Shaping a nanobody against a DUF4258 protein

A phenylalanine projects from a helix of the target, a DUF4258 domain-containing protein from Sulfolobaceae. Together with hydrophobic side chains on the neighboring strands, it forms a nonpolar patch bordered by charged and polar residues.

The target sequence is: MEVIDVIMNVIVYGSSYLVDRLGFKIRAENADDPLTINFFEKTKADILTEGVSMGRTSHYLKENENAYWIYTVRDNKEELYYINFKAKTAILYILE

The starting nanobody is: EVQLVESGGGLVQAGGSLRLSCVASGIDIELFMFAWYRQPPGNERDWVATIFGSRTMYADSVKGRFTVSRDNAKNTLYLQMNSLEPEDTATYYCWDHYNQIWGQGTLVTVSS

Backbone model:
Amino acid sequence: MEVIDVIMNVIVYGSSYLVDRLGFKIRAENADDPLTINFFEKTKADILTEGVSMGRTSHYLKENENAYWIYTVRDNKEELYYINFKAKTAILYILE
Amino acid sequence: EVQLVESGGGLVQAGGSLRLSCVASGIDIELFMFAWYRQPPGNERDWVATIFGSRTMYADSVKGRFTVSRDNAKNTLYLQMNSLEPEDTATYYCWDHYNQIWGQGTLVTVSS
């Protein structure tokens, strides 16, 4: 399965695709302190400027050989994924 | 259970360099946000640097002098400190953001 196909399915189906279909371990994290919020806003900006667009509301950015960022908007909520394909893990941040 | 153990602190002359280590167990440092903080004698704990993925942020007071990195094979976080100044004297802590766990700290003393 190609990484691009997985990224598209995450954008379309959300985190349940990673867990239910691919068996990834996923954790959700809230960004509620100022330093963490600033870090994610900077990362989002980099994804939007350096990443690959996948439609109006979604971008991905290759972090390294094993890991990708995905920024997308779902149900009026901004979602930021960090996905490690080697470890089969992901972290989801919901920006409010 | 997550544990973080810092090491590498010591006495160094101003202008010198040190590399601190933070060995993590029970958590994969590649996948989570980690930070270095420092507590100068008699003061509050101050943020130094953050690493998540290949992304880093630094406090203005250390930009250009300090570099955070990691070795995923050893599950170890590093802080390379160059051009040390007496104001860098502090106990340095690594911090696991997700679990909100601190290490025990390593003391750095910079003499003039």

All structures and binding outcomes here come from computation, not measurement. Residues are numbered sequentially along each chain, without an antibody numbering scheme. Every mutation is made in the binder, on the best design so far, called the template.

Initially, the binder's Met33, Thr50, Phe52, Arg55 and Met57 surround that phenylalanine, target Phe39. Binder residues 28 to 34 belong to CDR1, 50 to 57 to CDR2, and 97 to 100 to CDR3.

The first variant combines E30N, L31I, S54G and R55T. In the template, Glu30 grazes target Tyr82, Leu31 rests on target Asn84 and Ala87, and Ser54 hydrogen-bonds to target Glu63. Arg55 lies across target Phe39, Thr43 and Trp69, forming salt bridges with Asp46 and Glu63. The variant ranks worse. It has no reliable modelled pose; losing the salt bridges may matter, but the mutations cannot be separated.

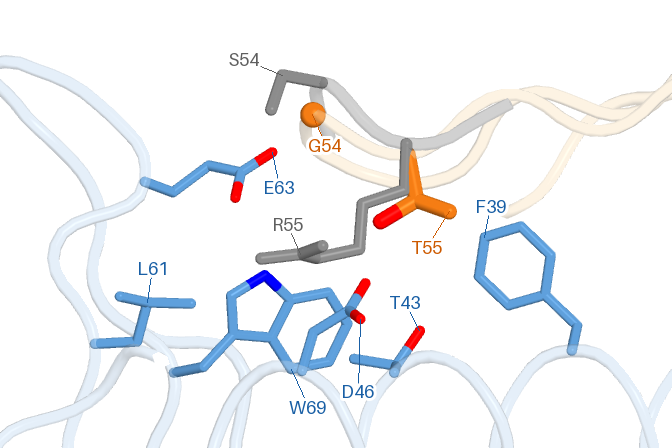
R55T and S54G are laid onto the template's pose near target Phe39, Asp46 and Glu63, with old side chains gray, new ones orange and target residues blue. The close-ups each come from a single predicted structure, whose polar contacts are dashed; the text goes by what most predictions agree on, which may be fewer bonds.

R55K alone exchanges the arginine between those two target carboxylates for another positive residue. Predicted binding is reduced. No dependable pose emerges, but the result suggests that charge alone is insufficient here.

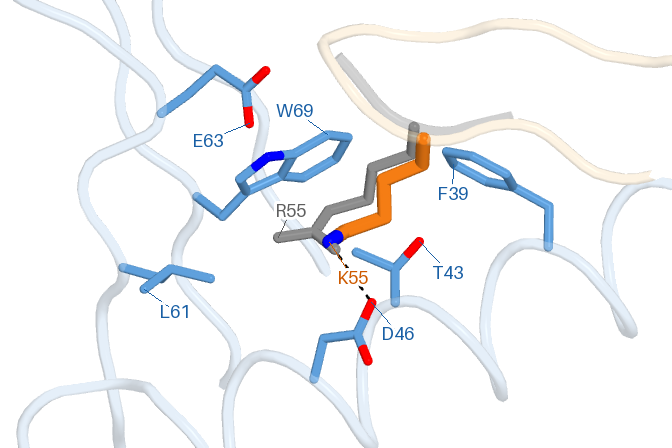
R55K is shown with target Phe39, Asp46, Glu63 and Trp69.

The next variant carries F32Y, F52L, M57L and Y98K. Phe32 and Tyr98 both lean on target Arg27; Phe52 contacts target Phe39, Phe40, Trp69, Tyr82 and Ile91; and Met57 meets target Asn38, Phe39 and Lys42. This combination ranks better and becomes the template. In a shifted pose, Tyr32 stays on target Arg27, Leu52 meets target Phe39, Ile91 and Tyr93, Leu57 covers target Phe39 and Lys42, and Lys98 forms a salt bridge with target Glu29. The leucines may fit better around the helix, although no single mutation can be credited.

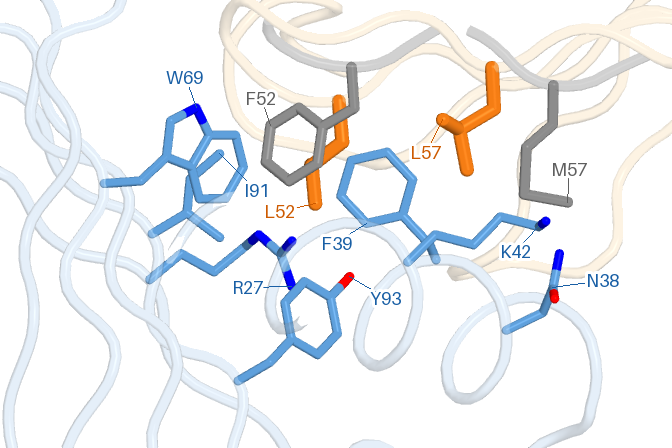
F52L and M57L are shown with target Phe39, Lys42, Ile91 and Tyr93.

R55K is now tested on this template, where the arginine keeps its packing and its salt bridge to target Asp46, and hydrogen-bonds to target Thr43. The variant ranks lower. Lysine preserves the salt bridge and most of the packing but lacks the hydrogen bond, perhaps because one amino group cannot serve as many partners as a broad guanidinium group.

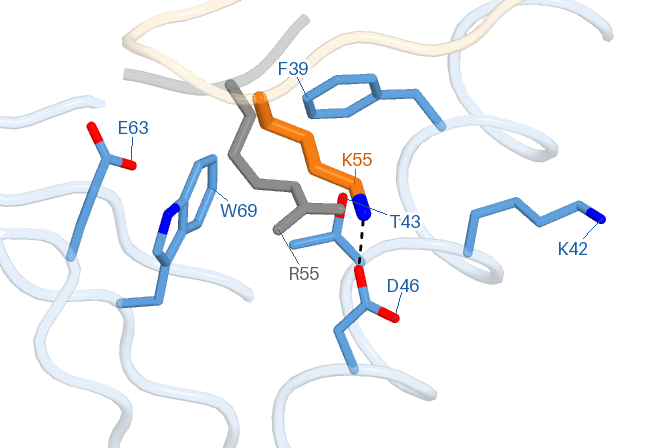
R55K appears beside target Phe39, Thr43, Asp46 and Trp69.

Another variant joins I29V, F34M, L52F and H97Y. Ile29 and Phe34 have no persistent target contacts, Leu52 occupies the nonpolar patch, and His97 hydrogen-bonds to target Asp33 and Thr36. Predicted binding is greatly reduced, and the binder cannot be placed with confidence. Larger rings might crowd the interface, or the other mutations might disturb the binder's own structure.

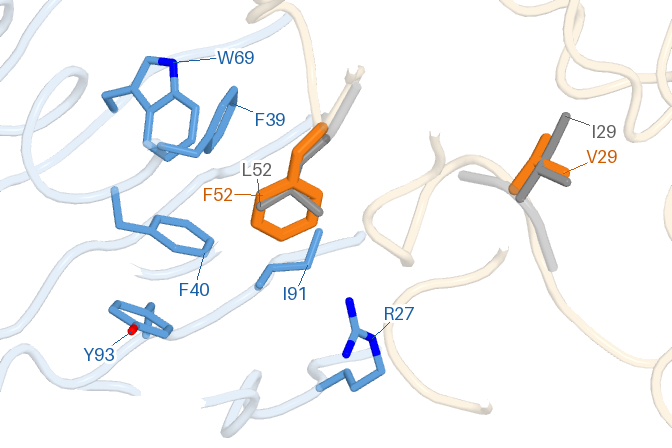
L52F and I29V are shown with target Arg27, Phe39, Trp69 and Tyr93.

H97I by itself replaces the histidine bonded to target Asp33 and Thr36 with a branched hydrocarbon. It ranks far better and is carried forward. Ile97 packs against target Leu35, while binder Met33, Thr50 and Leu52 gain contacts with target Tyr93, Phe39 and Trp69, respectively. Binder Lys98 loses its salt bridge. Hydrogen bonds must repay the cost of stripping water from their partners, so nonpolar packing is probably the better bargain here.

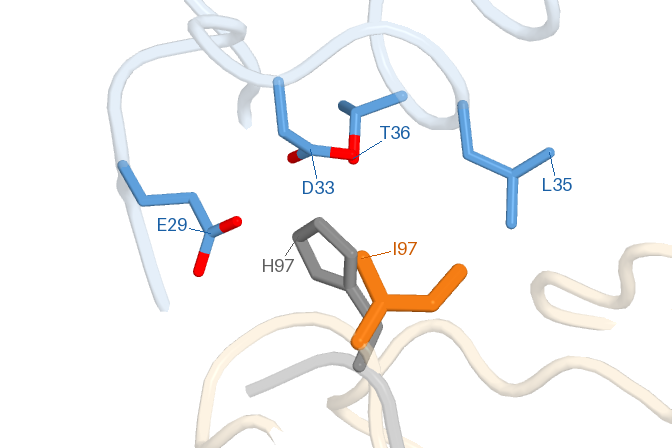
H97I is shown with target Glu29, Asp33, Leu35 and Thr36.

L31Y, T50L, R55H and I97R are then introduced together. Leu31 now touches target Lys25 and Thr89 and makes a backbone hydrogen bond with target Arg27. Thr50 meets target Phe39, Arg55 again bridges target Asp46 and Glu63, and Ile97 covers target Leu35. The variant ranks far lower. Leu50 touches target Leu35 and Phe39, and Arg97 pairs with target Glu29, but Tyr31 only grazes target Ile91, and His55 trades both salt bridges for a hydrogen bond to target Trp69. The losses apparently outweigh the gains.

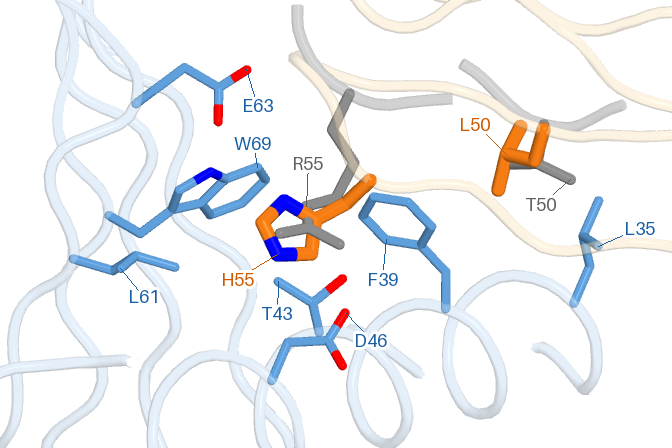
R55H and T50L appear with target Leu35, Phe39, Asp46 and Trp69.

The set Y32K, T50Y, G53F and R55H alters Tyr32 on target Arg27, Thr50 on target Phe39, Gly53 at the edge of target Tyr82, and the bridging Arg55. It is predicted to diminish binding sharply. Without a trustworthy pose, charge repulsion, crowding and lost salt bridges all remain possible causes.

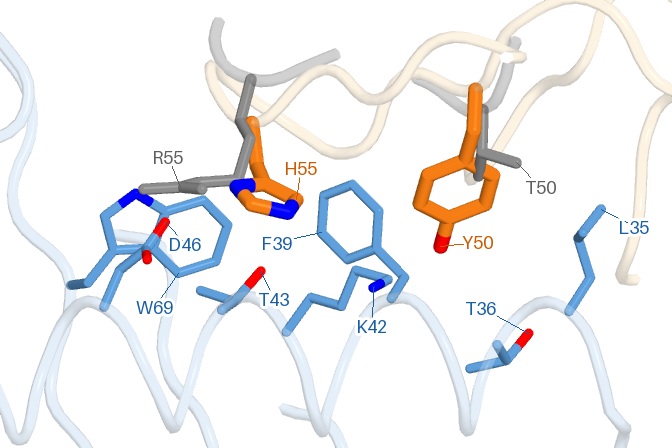
R55H and T50Y are laid onto the template's pose near target Leu35, Phe39 and Asp46.

R55K is tried in the Ile97 background, where arginine reaches both target Asp46 and Glu63. It ranks far worse. Lys55 retains the packing and the bridge to Asp46, but target Glu63 now bonds to binder Ser54 instead. Lysine falls short on all three templates, consistent with a need for arginine's greater reach and multiple hydrogen-bond donors.

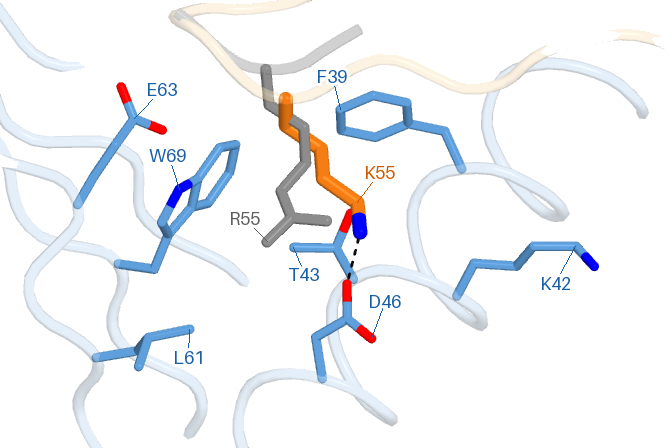
R55K is drawn among target Phe39, Thr43, Asp46, Glu63 and Trp69.

Y32D puts a carboxylate in place of the ring lying against target Arg27. Predicted binding is reduced, even though Asp32 forms a salt bridge with that arginine and binder Lys98 regains its bridge to target Glu29. An aromatic face probably offers the arginine more than a water-exposed ion pair does.

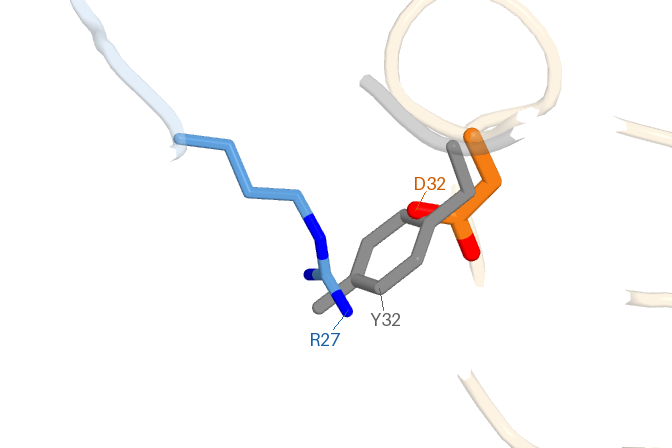
Y32D is shown beside target Arg27.

L52R changes the leucine nestled among target Phe39, Trp69, Ile91 and Tyr93. The variant ranks much lower and yields no convincing complex. The likely cost is burying a long, charged side chain in a hydrophobic pocket.

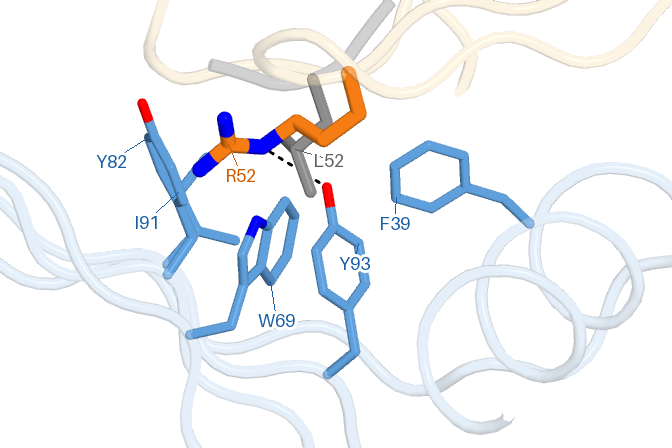
L52R appears with target Phe39, Trp69, Ile91 and Tyr93.

D28W, M33S, R55M and L57Q come as a group. Asp28 forms a salt bridge with target Lys25, Met33 touches target Thr36, Phe39 and Tyr93, Arg55 holds its two carboxylates, and Leu57 lies on target Phe39 and Lys42. Predicted binding is strongly reduced, with the pose left uncertain. Removing salt bridges while thinning the nonpolar cover of target Phe39 could account for this.

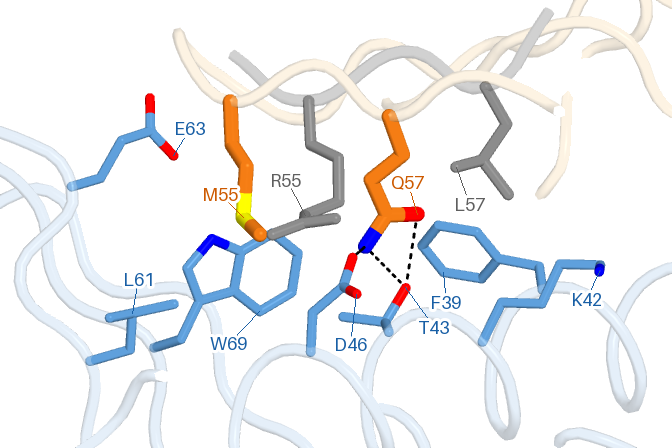
R55M and L57Q are shown with target Phe39, Lys42, Asp46 and Glu63.

L31S places a small polar residue where leucine contacts target Lys25 and Thr89. It ranks far worse. No reliable pose is found, but since serine could still make the backbone hydrogen bond to target Arg27, the loss probably reflects leucine's side-chain packing.

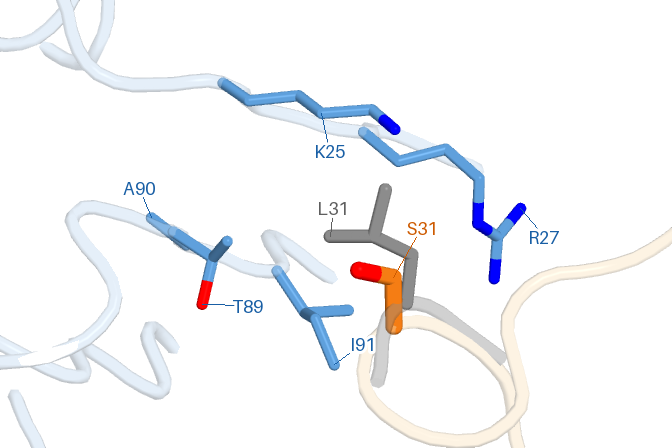
L31S is laid onto the template's pose near target Lys25, Arg27 and Thr89.

Y32L, S54R, R55N and L57F follow. Ser54 hydrogen-bonds to target Asn64 and Tyr82, while Tyr32, Arg55 and Leu57 make the contacts already described. The combination is predicted to diminish binding greatly, and its placement is unresolved. Losing Arg55 is a plausible contributor, though not an isolated one.

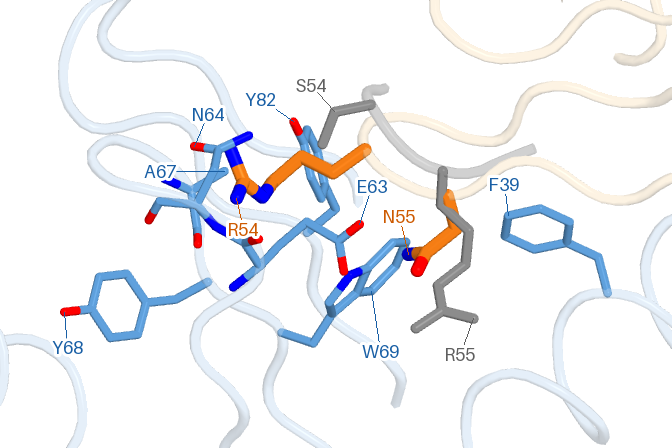
S54R and R55N are laid onto the template's pose near target Glu63, Asn64, Trp69 and Tyr82.

In the variant with I29V, R55S, K98Y and Q100K, the original Ile29 and Gln100 lack lasting target contacts, Arg55 supplies its salt bridges, and Lys98 rests against target Glu29. The result ranks far lower. There is no firm pose to interpret, although serine is presumably too short to stand in for arginine.

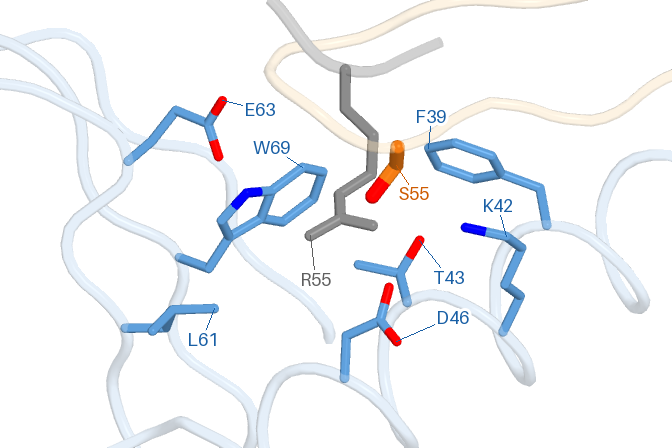
R55S is shown with target Phe39, Asp46, Glu63 and Trp69.

K98I alone makes the binder residue beside target Glu29 hydrophobic. Predicted binding is greatly reduced. The binder shifts, with Ile98 settling on target Lys25 and Thr89, while binder Leu31 loses both those contacts and its backbone bond to target Arg27. The isoleucine appears to compete for the surface that Leu31 otherwise occupies.

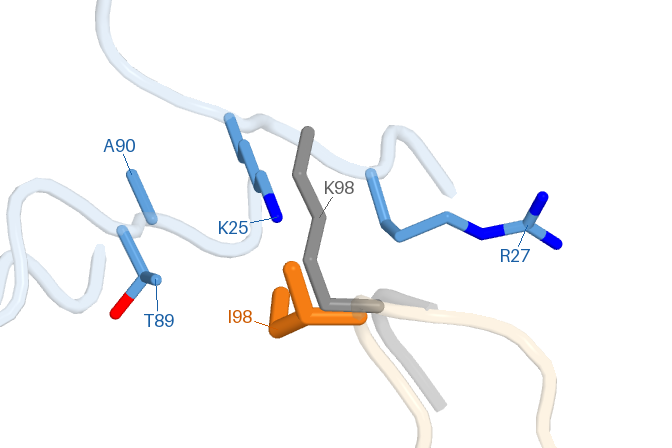
K98I is shown near target Lys25, Arg27 and Thr89, with the template laid onto the new pose.

L31I changes only the branching of the side chain on target Lys25 and Thr89. This variant ranks worse. Ile31 keeps the backbone bond and the contact with Thr89 but no longer reaches Lys25, suggesting that shape matters here as well as hydrophobicity.

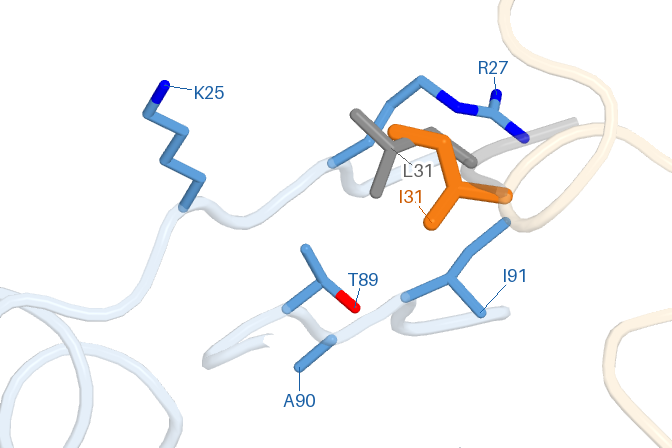
L31I appears with target Lys25, Arg27 and Thr89.

S54Y substitutes an aromatic residue for the serine hydrogen-bonded to target Asn64 and Tyr82. It is predicted to boost binding and is kept. Tyr54 preserves the backbone bond to target Tyr82 and lays its ring against target Asn64 and Ala67, probably covering surface that serine leaves open.

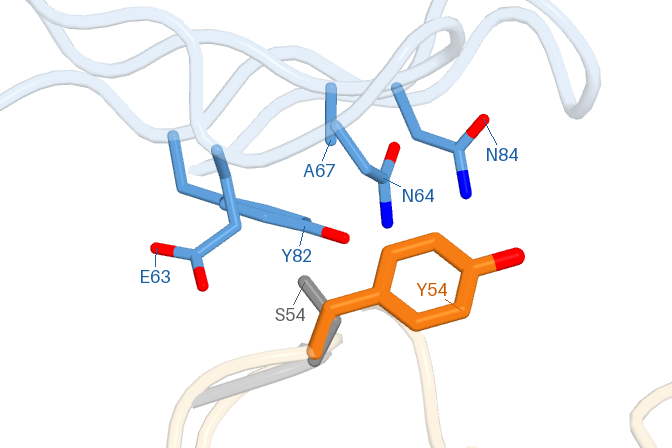
S54Y is shown with target Asn64, Ala67 and Tyr82.

The best design therefore carries F32Y, F52L, S54Y, M57L, H97I and Y98K. It ranks far better than the starting nanobody, and its interface is predicted with confidence.

Its sequence is: EVQLVESGGGLVQAGGSLRLSCVASGIDIELYMFAWYRQPPGNERDWVATILGYRTLYADSVKGRFTVSRDNAKNTLYLQMNSLEPEDTATYYCWDIKNQIWGQGTLVTVSS

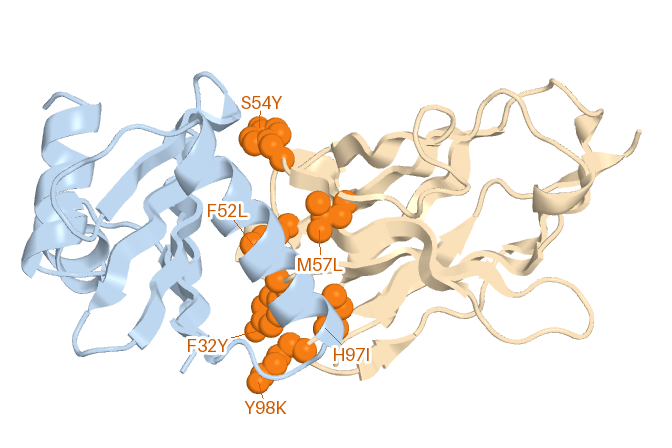
The whole final complex is shown with the target pale blue, the binder pale orange and the side chains that differ from the start as orange spheres.

The predictions favor a binder that encloses target Phe39 with moderately sized, uncharged side chains, here Met33, Thr50, Leu52 and Leu57, and covers target Leu35 with Ile97 alongside framework Tyr37 and Trp47. They favor arginine at binder position 55, where it can lie across the nonpolar patch and reach target Asp46 and Glu63. Along the target's strands, they prefer leucine at binder position 31, an aromatic ring at 32 facing target Arg27, tyrosine at 54 against target Asn64 and Ala67, and lysine at 98 beside target Glu29.

The changes to avoid in the binder, by the same predictions, are replacing Arg55 even with lysine, putting a positive charge at 52, shrinking or rebranching Leu31, trading the ring at 32 for a salt bridge, and placing a hydrophobic residue such as isoleucine at 98.